Changing a helical minibinder against arsenate reductase

The target was arsenate reductase from Rikenellaceae: MKKILIIGEDNACRSQMAEGWMRYYTRNHAEVVSAGLTKQPVDLHAANSMSNAIIDISRHVSKSIEEVNGEEYDFVLYVFEPASLDGIELKGTPKVIVQPFDKPQQGANAKETDANYARIRDEIENYCFDFAHQYIRKLY

The starting design was a 79-residue minibinder: MDVLSRFKREIKEYMQLYNGSFTEEEKAVVRRKYERQRRFIERVISNLDEEEAEELLEFMKEEFIDMLERILERNERNQ

A model of the two together, with the target as the first chain:
């Protein structure tokens, strides 16, 4: 079974959305873990946006890389552009992929904020579908 | 009828069956899912042979139905 580590800046939004979508599309053909360079609580707008796509991330727990780097991973996926990959300690020889997504922004009102989060949610979904098909399981 | 046209017809039939049960917000979720699936199919279909295209469309149909059923299940829990 393949293991996927998804790394965000703080494991609050983009990497949590990606964890949700990656688990959905791999359908138990992979273990999926997310973490951040730092740790912040799961973003409530992100959880709400994922719930509107019928993916429940409300029970996800934010983690730092140090909490999860004791295991070996087949894939390490950055969902943002890191300043440096040096100093990040990972076991083995994972395939490292950098696929940045914009950080969703609070808008002028709730509707704009929802739209900003939904756009990024959907971009991440499309990527995770392609990733699962390419690397984890043939979806078709 | 081509495979993409058949997908669109079948999804619209499913949407019609379920729309009476959904709020406007839930209908918007359903439409966004359909649009994502349609765009993905359009992007990849020309690179697929007939068997692969049929498999993709069957997968997408099953995924869409699963979403509809999960919305209904969530609504029953919130009764």
């Amino acid at each position: 079974m393949k293991k996927i580590l998804i790394i965000g800046e703080d494991n609050a939004c983009r990497s949590q959305m990606a964890e949700g979508w990656m688990r959905y599309y791999t359908r138990n053909h992979a273990e999926v873990v997310s973490a951040g360079l730092t740790k912040q609580p799961v973003d409530l707008h992100a959880a709400n946006s994922m719930s509107n796509a019928i993916i429940d991330i409300s029970r996800h727990v934010s983690k730092s890389i140090e909490e999860v780097n004791g295991e070996e991973y087949d894939f390490v996926l950055y969902v943002f552009e890191p300043a440096s990959l040096d100093g990040i300690e990972l076991k083995g020889t994972p395939k490292v992929i950098v696929q940045p997504f914009d950080k969703p922004q609070q808008g002028a009102n709730a509707k704009e904020t929802d739209a900003n989060y939904a756009r990024i949610r959907d971009e991440i979904e499309n990527y995770c579908f392609d990733f699962a098909h390419q690397y984890i399981r043939k979806l078709y | 009828m081509d495979v993409l046209s058949r997908f669109k017809r079948e999804i619209k039939e499913y949407m019609q069956l379920y729309n009476g049960s959904f709020t406007e917000e839930e209908k918007a979720v359903v439409r966004r899912k359909y649009e994502r699936q349609r765009r993905f199919i359009e992007r990849v279909i020309s690179n697929l042979d007939e068997e692969e295209a049929e498999e993709l469309l069957e997968f997408m149909k099953e995924e869409f139905i699963d979403m509809l059923e999960r919305i209904l299940e969530r609504n029953e829990r919130n009764q």

The binder lay against the target with its second and third helices. Helix 2 brought Lys33, Arg36 and Arg43 to an acidic stretch of target helix that included Glu125 and Asp130. Binder Phe40, Phe59 and Met60 gathered around target Phe129, and the far end of helix 3 reached target Ser51 and Ile54. All structures and effects on binding described here were computed, not measured. Each trial altered the best design so far, called the template, and was compared with it.

In trial 1, Glu55Asp/Met67Leu/Arg70Met was predicted to be very unfavorable for binding. Binder Arg70 had rested against target Ile54 and hydrogen-bonded to its backbone, which a methionine side chain cannot do. Glu55 had touched target Tyr140, while Met67 only grazed Ile54. The variant could not be placed reliably, and no single change could be blamed.

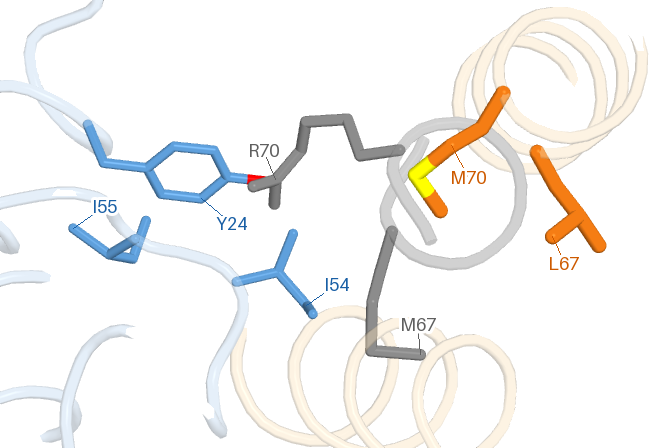
Arg70Met and Met67Leu are overlaid on the template's pose near target Tyr24, Ile54 and Ile55, with old side chains gray, new ones orange and target residues blue. Only one of the repeated predictions is pictured each time, with dashes for its possible hydrogen bonds; the text counts only contacts that most of the models share.

With Glu63Lys/Arg70Leu/Arg74Phe applied in trial 2, predicted binding was reduced. Binder Glu63, Arg70 and Arg74 had made hydrogen bonds to target Tyr25, Ile54 and Ser51, respectively. Reversing one charge and removing two polar tips may have cost those bonds, but the new pose was too uncertain to tell.

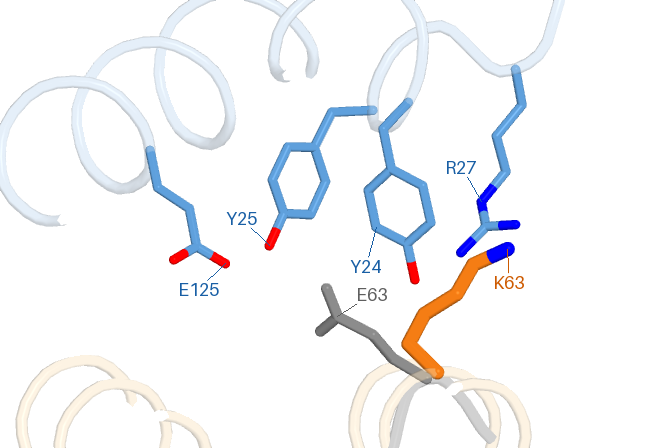
Glu63Lys is overlaid on the template's pose beside target Tyr24, Tyr25, Arg27 and Glu125.

The short version for trial 3, Glu25Thr, was a prediction of much worse binding. Binder Glu25 had only brushed target Asn52, yet the variant found no dependable pose. The contacts did not explain so large an effect.

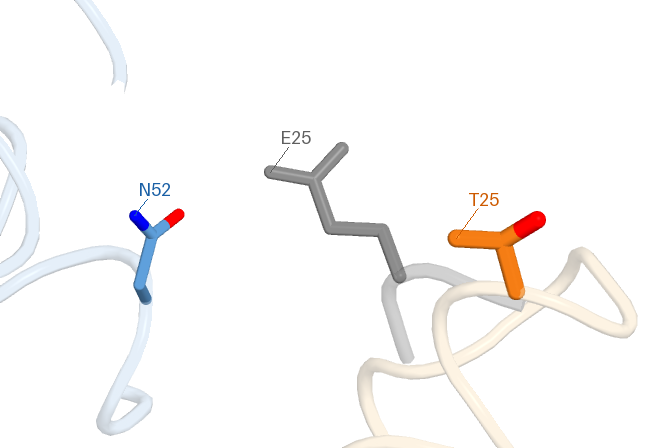
Glu25Thr is overlaid on the template's pose near target Asn52.

With Glu25Arg/Phe40Trp/Glu52Gln in place in trial 4, the modelled binder engaged the target far less well than the template did. Both glutamates had been marginal, whereas binder Phe40 had lain against target Phe129 and Tyr140. Tryptophan may have been too bulky there, although the pose was unresolved and a change at position 25 alone had already proved costly.

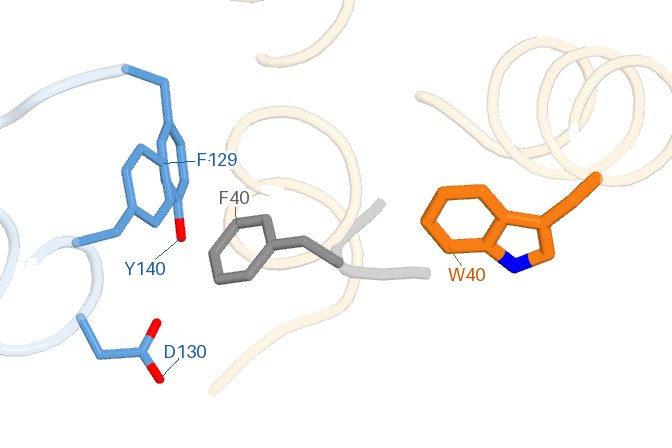
Phe40Trp is overlaid on the template's pose among target Phe129, Asp130 and Tyr140.

The Glu63Pro variant of trial 5 was judged equivalent to the template in predicted binding. Proline kept contact with target Tyr24 and Tyr25, and a backbone hydrogen bond to Tyr24 replaced the bond to Tyr25. It also removed a negative charge near target Glu125, while binder Glu62 gained a salt bridge to target Arg27. These gains may have offset proline's usual cost in a helix. The template was kept.

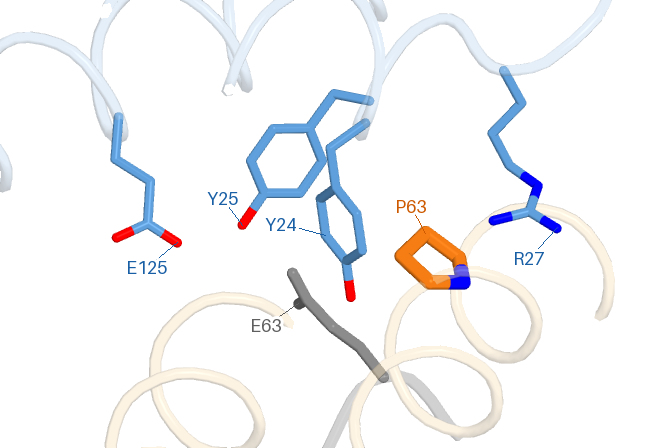
Glu63Pro is shown with target Tyr24, Tyr25, Arg27 and Glu125.

In trial 6, Arg32Tyr/Phe59Ile/Glu63Gln was expected to bind about as strongly as the template. Binder Tyr32 exchanged a likely repulsion from target Arg121 for a hydrogen bond to Asn126. Ile59 left target Phe129 for Arg137 while retaining Leu139, and Gln63 bonded to target Tyr24 and His133. The rearrangement brought no net gain and was set aside.

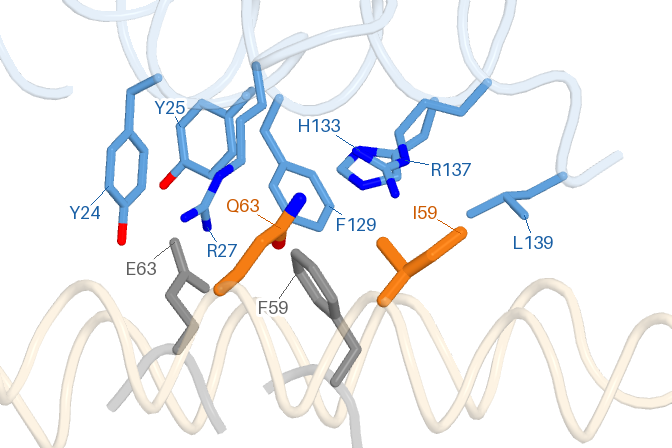
Glu63Gln and Phe59Ile are shown with target Tyr24, Tyr25, Phe129, His133, Arg137 and Leu139.

In trial 7, Phe40Val/Glu52Leu/Phe59Asp was computed to be unfavorable for binding. Both binder phenylalanines had covered target Phe129. Shrinking one and charging the other plausibly disrupted this nonpolar cluster, though no trustworthy pose emerged to confirm it.

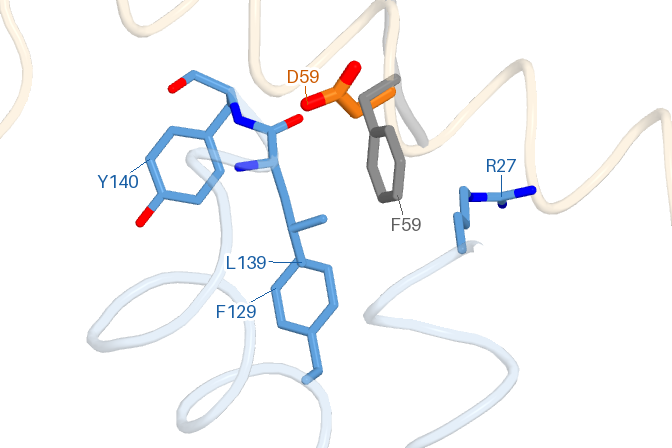
Phe59Asp is overlaid on the template's pose near target Arg27, Phe129, Leu139 and Tyr140.

With Val29Ile/Arg43Tyr/Glu55Gln applied in trial 8, binding was predicted to be maintained. Binder Ile29 reached target Ile54 as well as Asn52, and Gln55 stayed against target Tyr140. Tyr43 gave up the salt bridge to target Asp130, while binder Arg36 gained one to Asp122. Gains and losses may have cancelled, and the template stood.

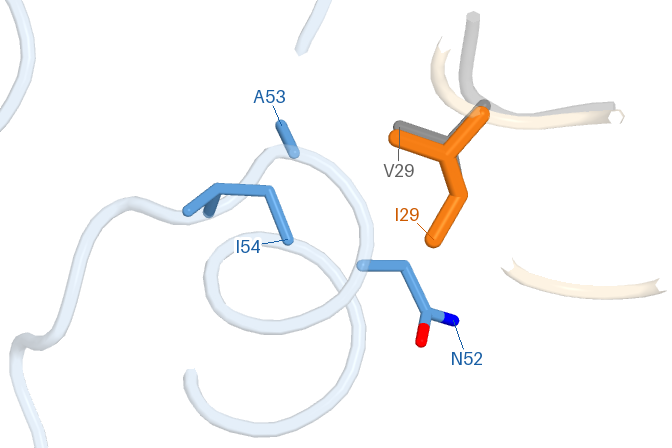
Val29Ile is shown with target Asn52, Ala53 and Ile54.

For Lys33Gln, in trial 9, the prediction was much better binding. Binder Lys33 had formed a salt bridge with target Glu125, whereas glutamine hydrogen-bonded to target Tyr25. Binder Glu25, Arg32 and Gln37 also settled against target Asn52, Asp122 and Phe129, respectively. Since binder Arg36 already paired with Glu125, the lysine may have been redundant, and a neutral amide apparently let helix 2 seat more closely. This variant became the template.

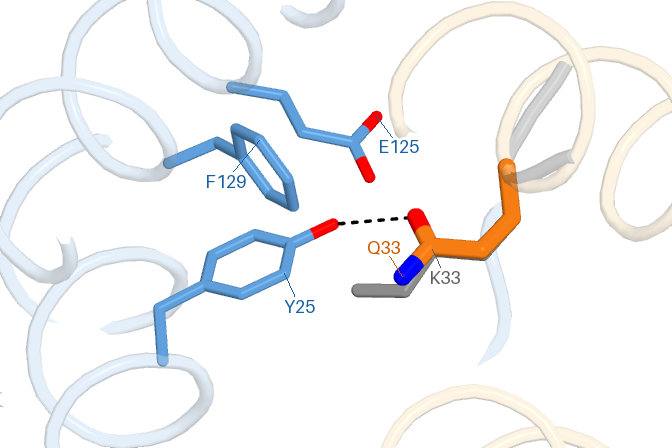
Lys33Gln is shown with target Tyr25, Glu125 and Phe129, the old binder being overlaid on the new pose.

With Arg36Lys/Arg39Val/Arg74Phe in place in trial 10, the target was engaged less well in the prediction than by the new template. Binder Lys36 kept the hydrogen bond to target Asn126 but lost the bond to Tyr25 and the salt bridge to Glu125. A lone amino group cannot bridge as many partners as arginine's broad guanidinium. Phe74 still touched target Ile54 but no longer bonded to Ser51, and position 39 had been peripheral. Either set of lost bonds could have mattered.

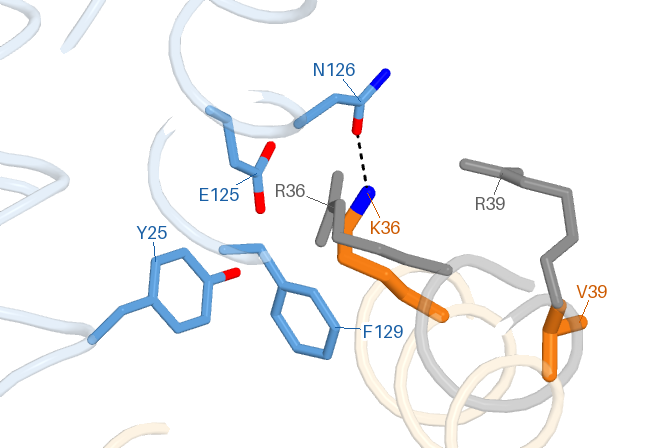
Arg36Lys and Arg39Val are shown with target Tyr25, Glu125, Asn126 and Phe129.

The Arg74Gln variant of trial 11 was judged worse in modelled binding. Binder Arg74 had hydrogen-bonded to target Ser51, including its backbone, and leaned on Ile54. The shorter glutamine scarcely reached either, and binder Ile71 also lost its hold on Ile54. Taken with the phenylalanine variants, this suggested that the position needed both length and a hydrogen-bonding tip.

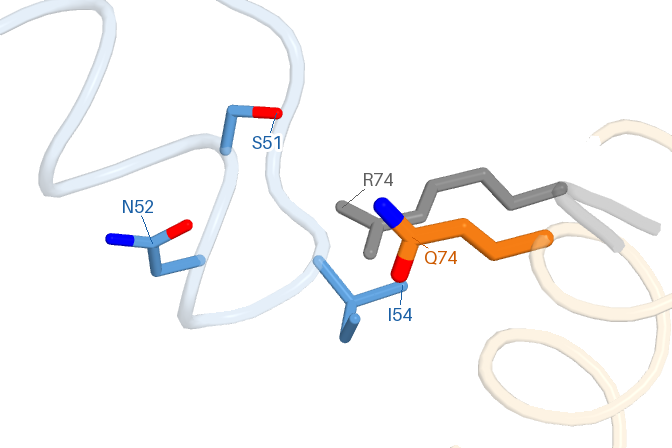
Arg74Gln is shown with target Ser51, Asn52 and Ile54.

In trial 12, Glu25Leu/Glu26Met/Glu63Gln was expected to bind far less strongly. In this template, binder Glu25 hydrogen-bonded to target Asn52 and Glu63 to His133, while Glu26 hardly met the target. Glutamine at 63 had been tolerated in trial 6, casting some suspicion on the two new nonpolar residues, but there was no reliable pose to inspect.

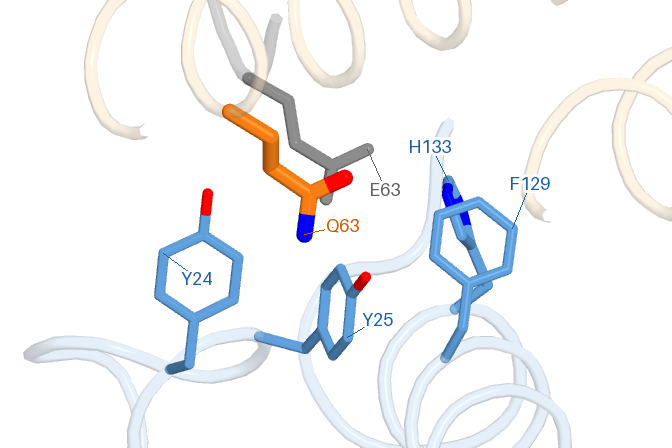
Glu63Gln is shown with target Tyr24, Tyr25, Phe129 and His133.

In trial 13, Arg32Tyr/Arg36Asn/Met67Ser was predicted to be strongly unfavorable for binding. Binder Arg32 and Arg36 had formed salt bridges with target Asp122 and Glu125, and Met67 had made a backbone hydrogen bond with target Tyr24. The variant's placement was uncertain, but taking both positive charges away from the acidic helix was a plausible cause.

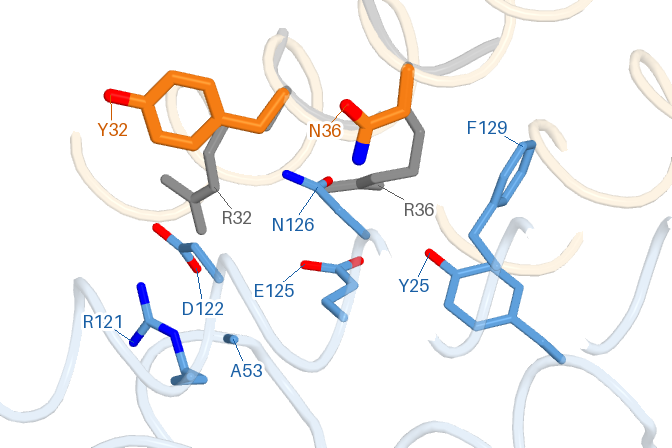
Arg36Asn and Arg32Tyr are overlaid on the template's pose near target Tyr25, Asp122, Glu125, Asn126 and Phe129.

With Arg36His/Leu56Phe/Arg74Gln applied in trial 14, computed binding was greatly reduced, and no credible pose remained. Arg74Gln had been harmful alone. In addition, the shorter, mostly uncharged histidine was unlikely to reproduce binder Arg36's network, and phenylalanine added bulk where Leu56 had met target Leu139.

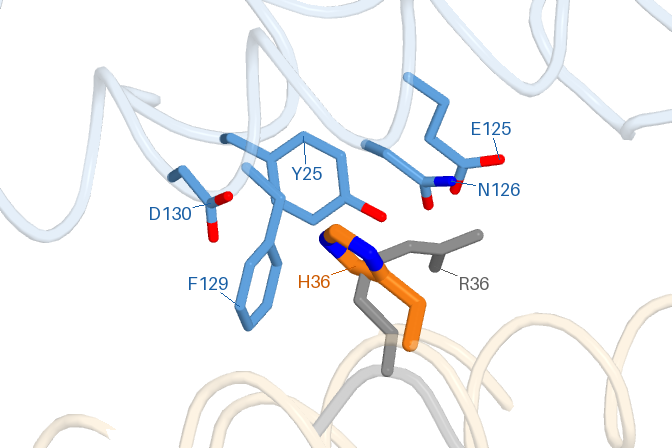
Arg36His is overlaid on the template's pose near target Tyr25, Glu125, Asn126, Phe129 and Asp130.

Put briefly, Glu25Ala/Phe59Met/Arg70Phe in trial 15 gave better predicted binding. Binder Phe70 gave up arginine's hydrogen bonds to the backbone of target Ala53 and Ile54 but kept contact with Tyr24, Ile54 and Ile55, a nonpolar patch well suited to a ring. Met59 touched only target Leu139, leaving His133 and Arg137, and binder Glu63 gained a salt bridge to Arg137. Ala25 lost contact with target Asn52, so that bond was evidently dispensable here. No change could be credited alone, and all three entered the template.

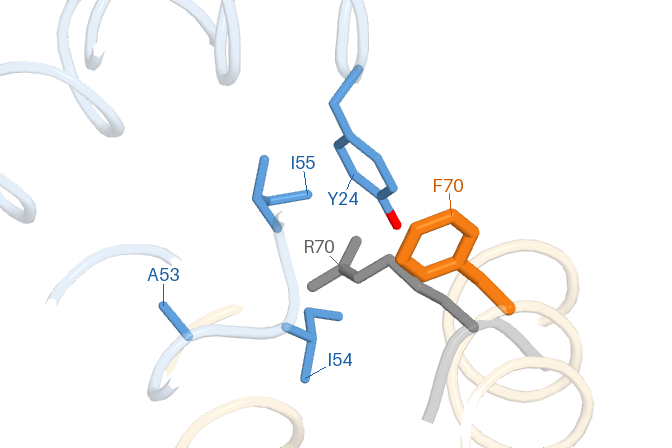
Arg70Phe is shown with target Tyr24, Ala53, Ile54 and Ile55.

With Val29Lys in place in trial 16, the modelled binder engaged the target much less well than the template did. Binder Val29 had nestled against target Ala53 and Ile54. Lysine left Ala53, reached Trp21 and formed a salt bridge with Glu125. Forcing a long, charged side chain into this nonpolar spot probably cost more than the ion pair returned.

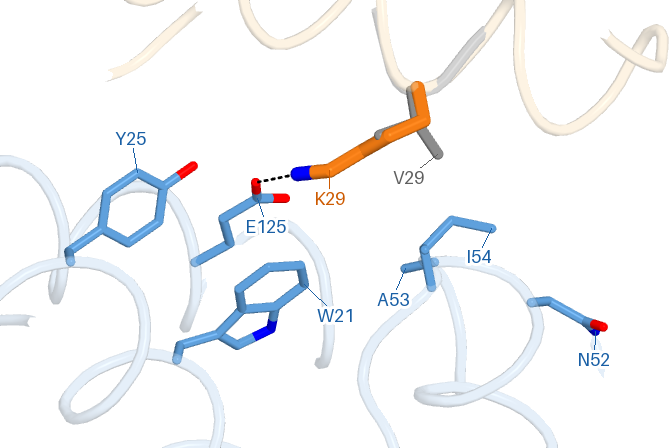
Val29Lys is shown with target Trp21, Tyr25, Asn52, Ala53, Ile54 and Glu125.

The Glu52Asp variant of trial 17 was judged equivalent in predicted binding. Binder Glu52 had only skimmed target Leu139 and Tyr140, whereas aspartate touched and hydrogen-bonded to Tyr140. A bond at the rim, in competition with water, may have been worth little. The change was not kept.

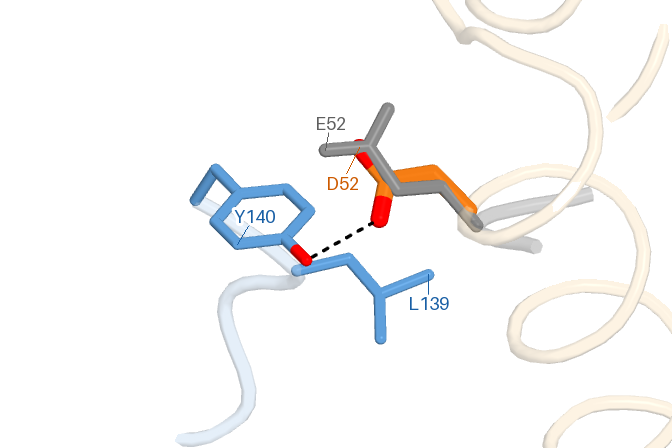
Glu52Asp is shown with target Leu139 and Tyr140.

In trial 18, Val30Leu/Phe40Met/Ile71Ala was expected to bind much less strongly. Binder position 30 made no lasting contact either way. Met40 kept target Phe129 and His133 and added Leu139, but lacked a rigid ring. Ala71 nearly lost target Ile54, and binder Arg36 lost its bond to target Tyr25. Poorer packing at 40, 71 or both was a reasonable inference.

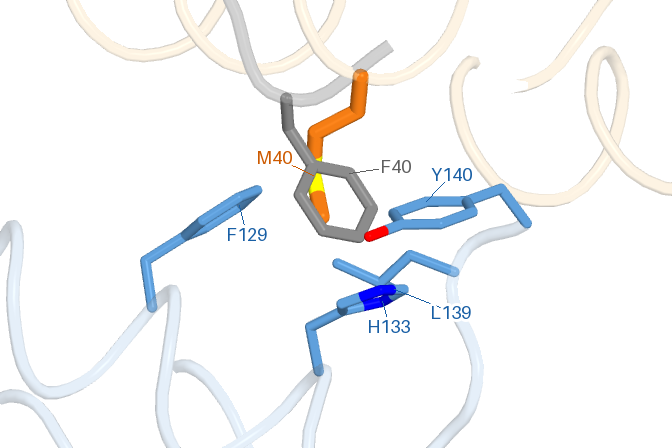
Phe40Met is shown with target Phe129, His133, Leu139 and Tyr140.

The best design was that of trial 15, carrying Glu25Ala/Lys33Gln/Phe59Met/Arg70Phe. It had a confidently modelled interface and was predicted to bind far better than the starting design.

Its sequence was: MDVLSRFKREIKEYMQLYNGSFTEAEKAVVRRQYERQRRFIERVISNLDEEEAEELLEMMKEEFIDMLEFILERNERNQ

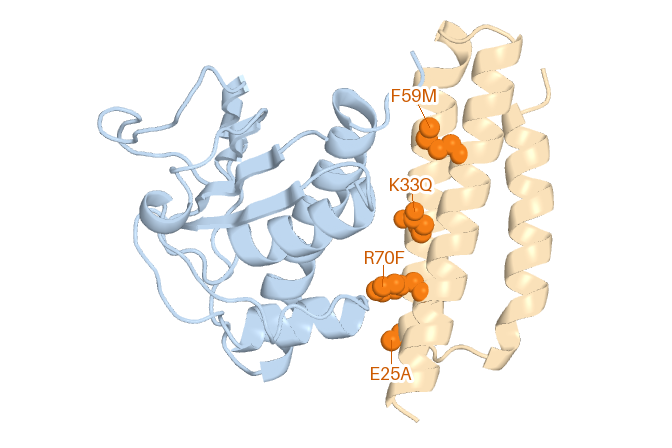
The final complex is shown with the target pale blue, the binder pale orange and the side chains that differ from the start as orange spheres.

The predictions favored a binder that covered two nonpolar patches with a polar network between them. Target Phe129, His133 and Leu139 were met by binder Phe40, Leu56, Met59 and Met60. The patch around target Ile54 took a compact aliphatic residue at binder position 29, isoleucine at 71 and, in the best combination, phenylalanine at 70. Between them, binder Arg32 and Arg36 paired with the acidic helix, and neutral Gln33, the only change shown to help by itself, bonded to target Tyr25. At the edge, the long Arg74 reached target Ser51.

Binder positions 43, 52 and 63 were more forgiving. The predictions argued against lysine at 29 or 33, threonine at 25 and a shortened side chain at 74. Every variant that replaced Arg36 or Phe40 also fared worse, although always alongside other changes. An extra salt bridge or hydrogen bond was not, by itself, a sign of better predicted binding.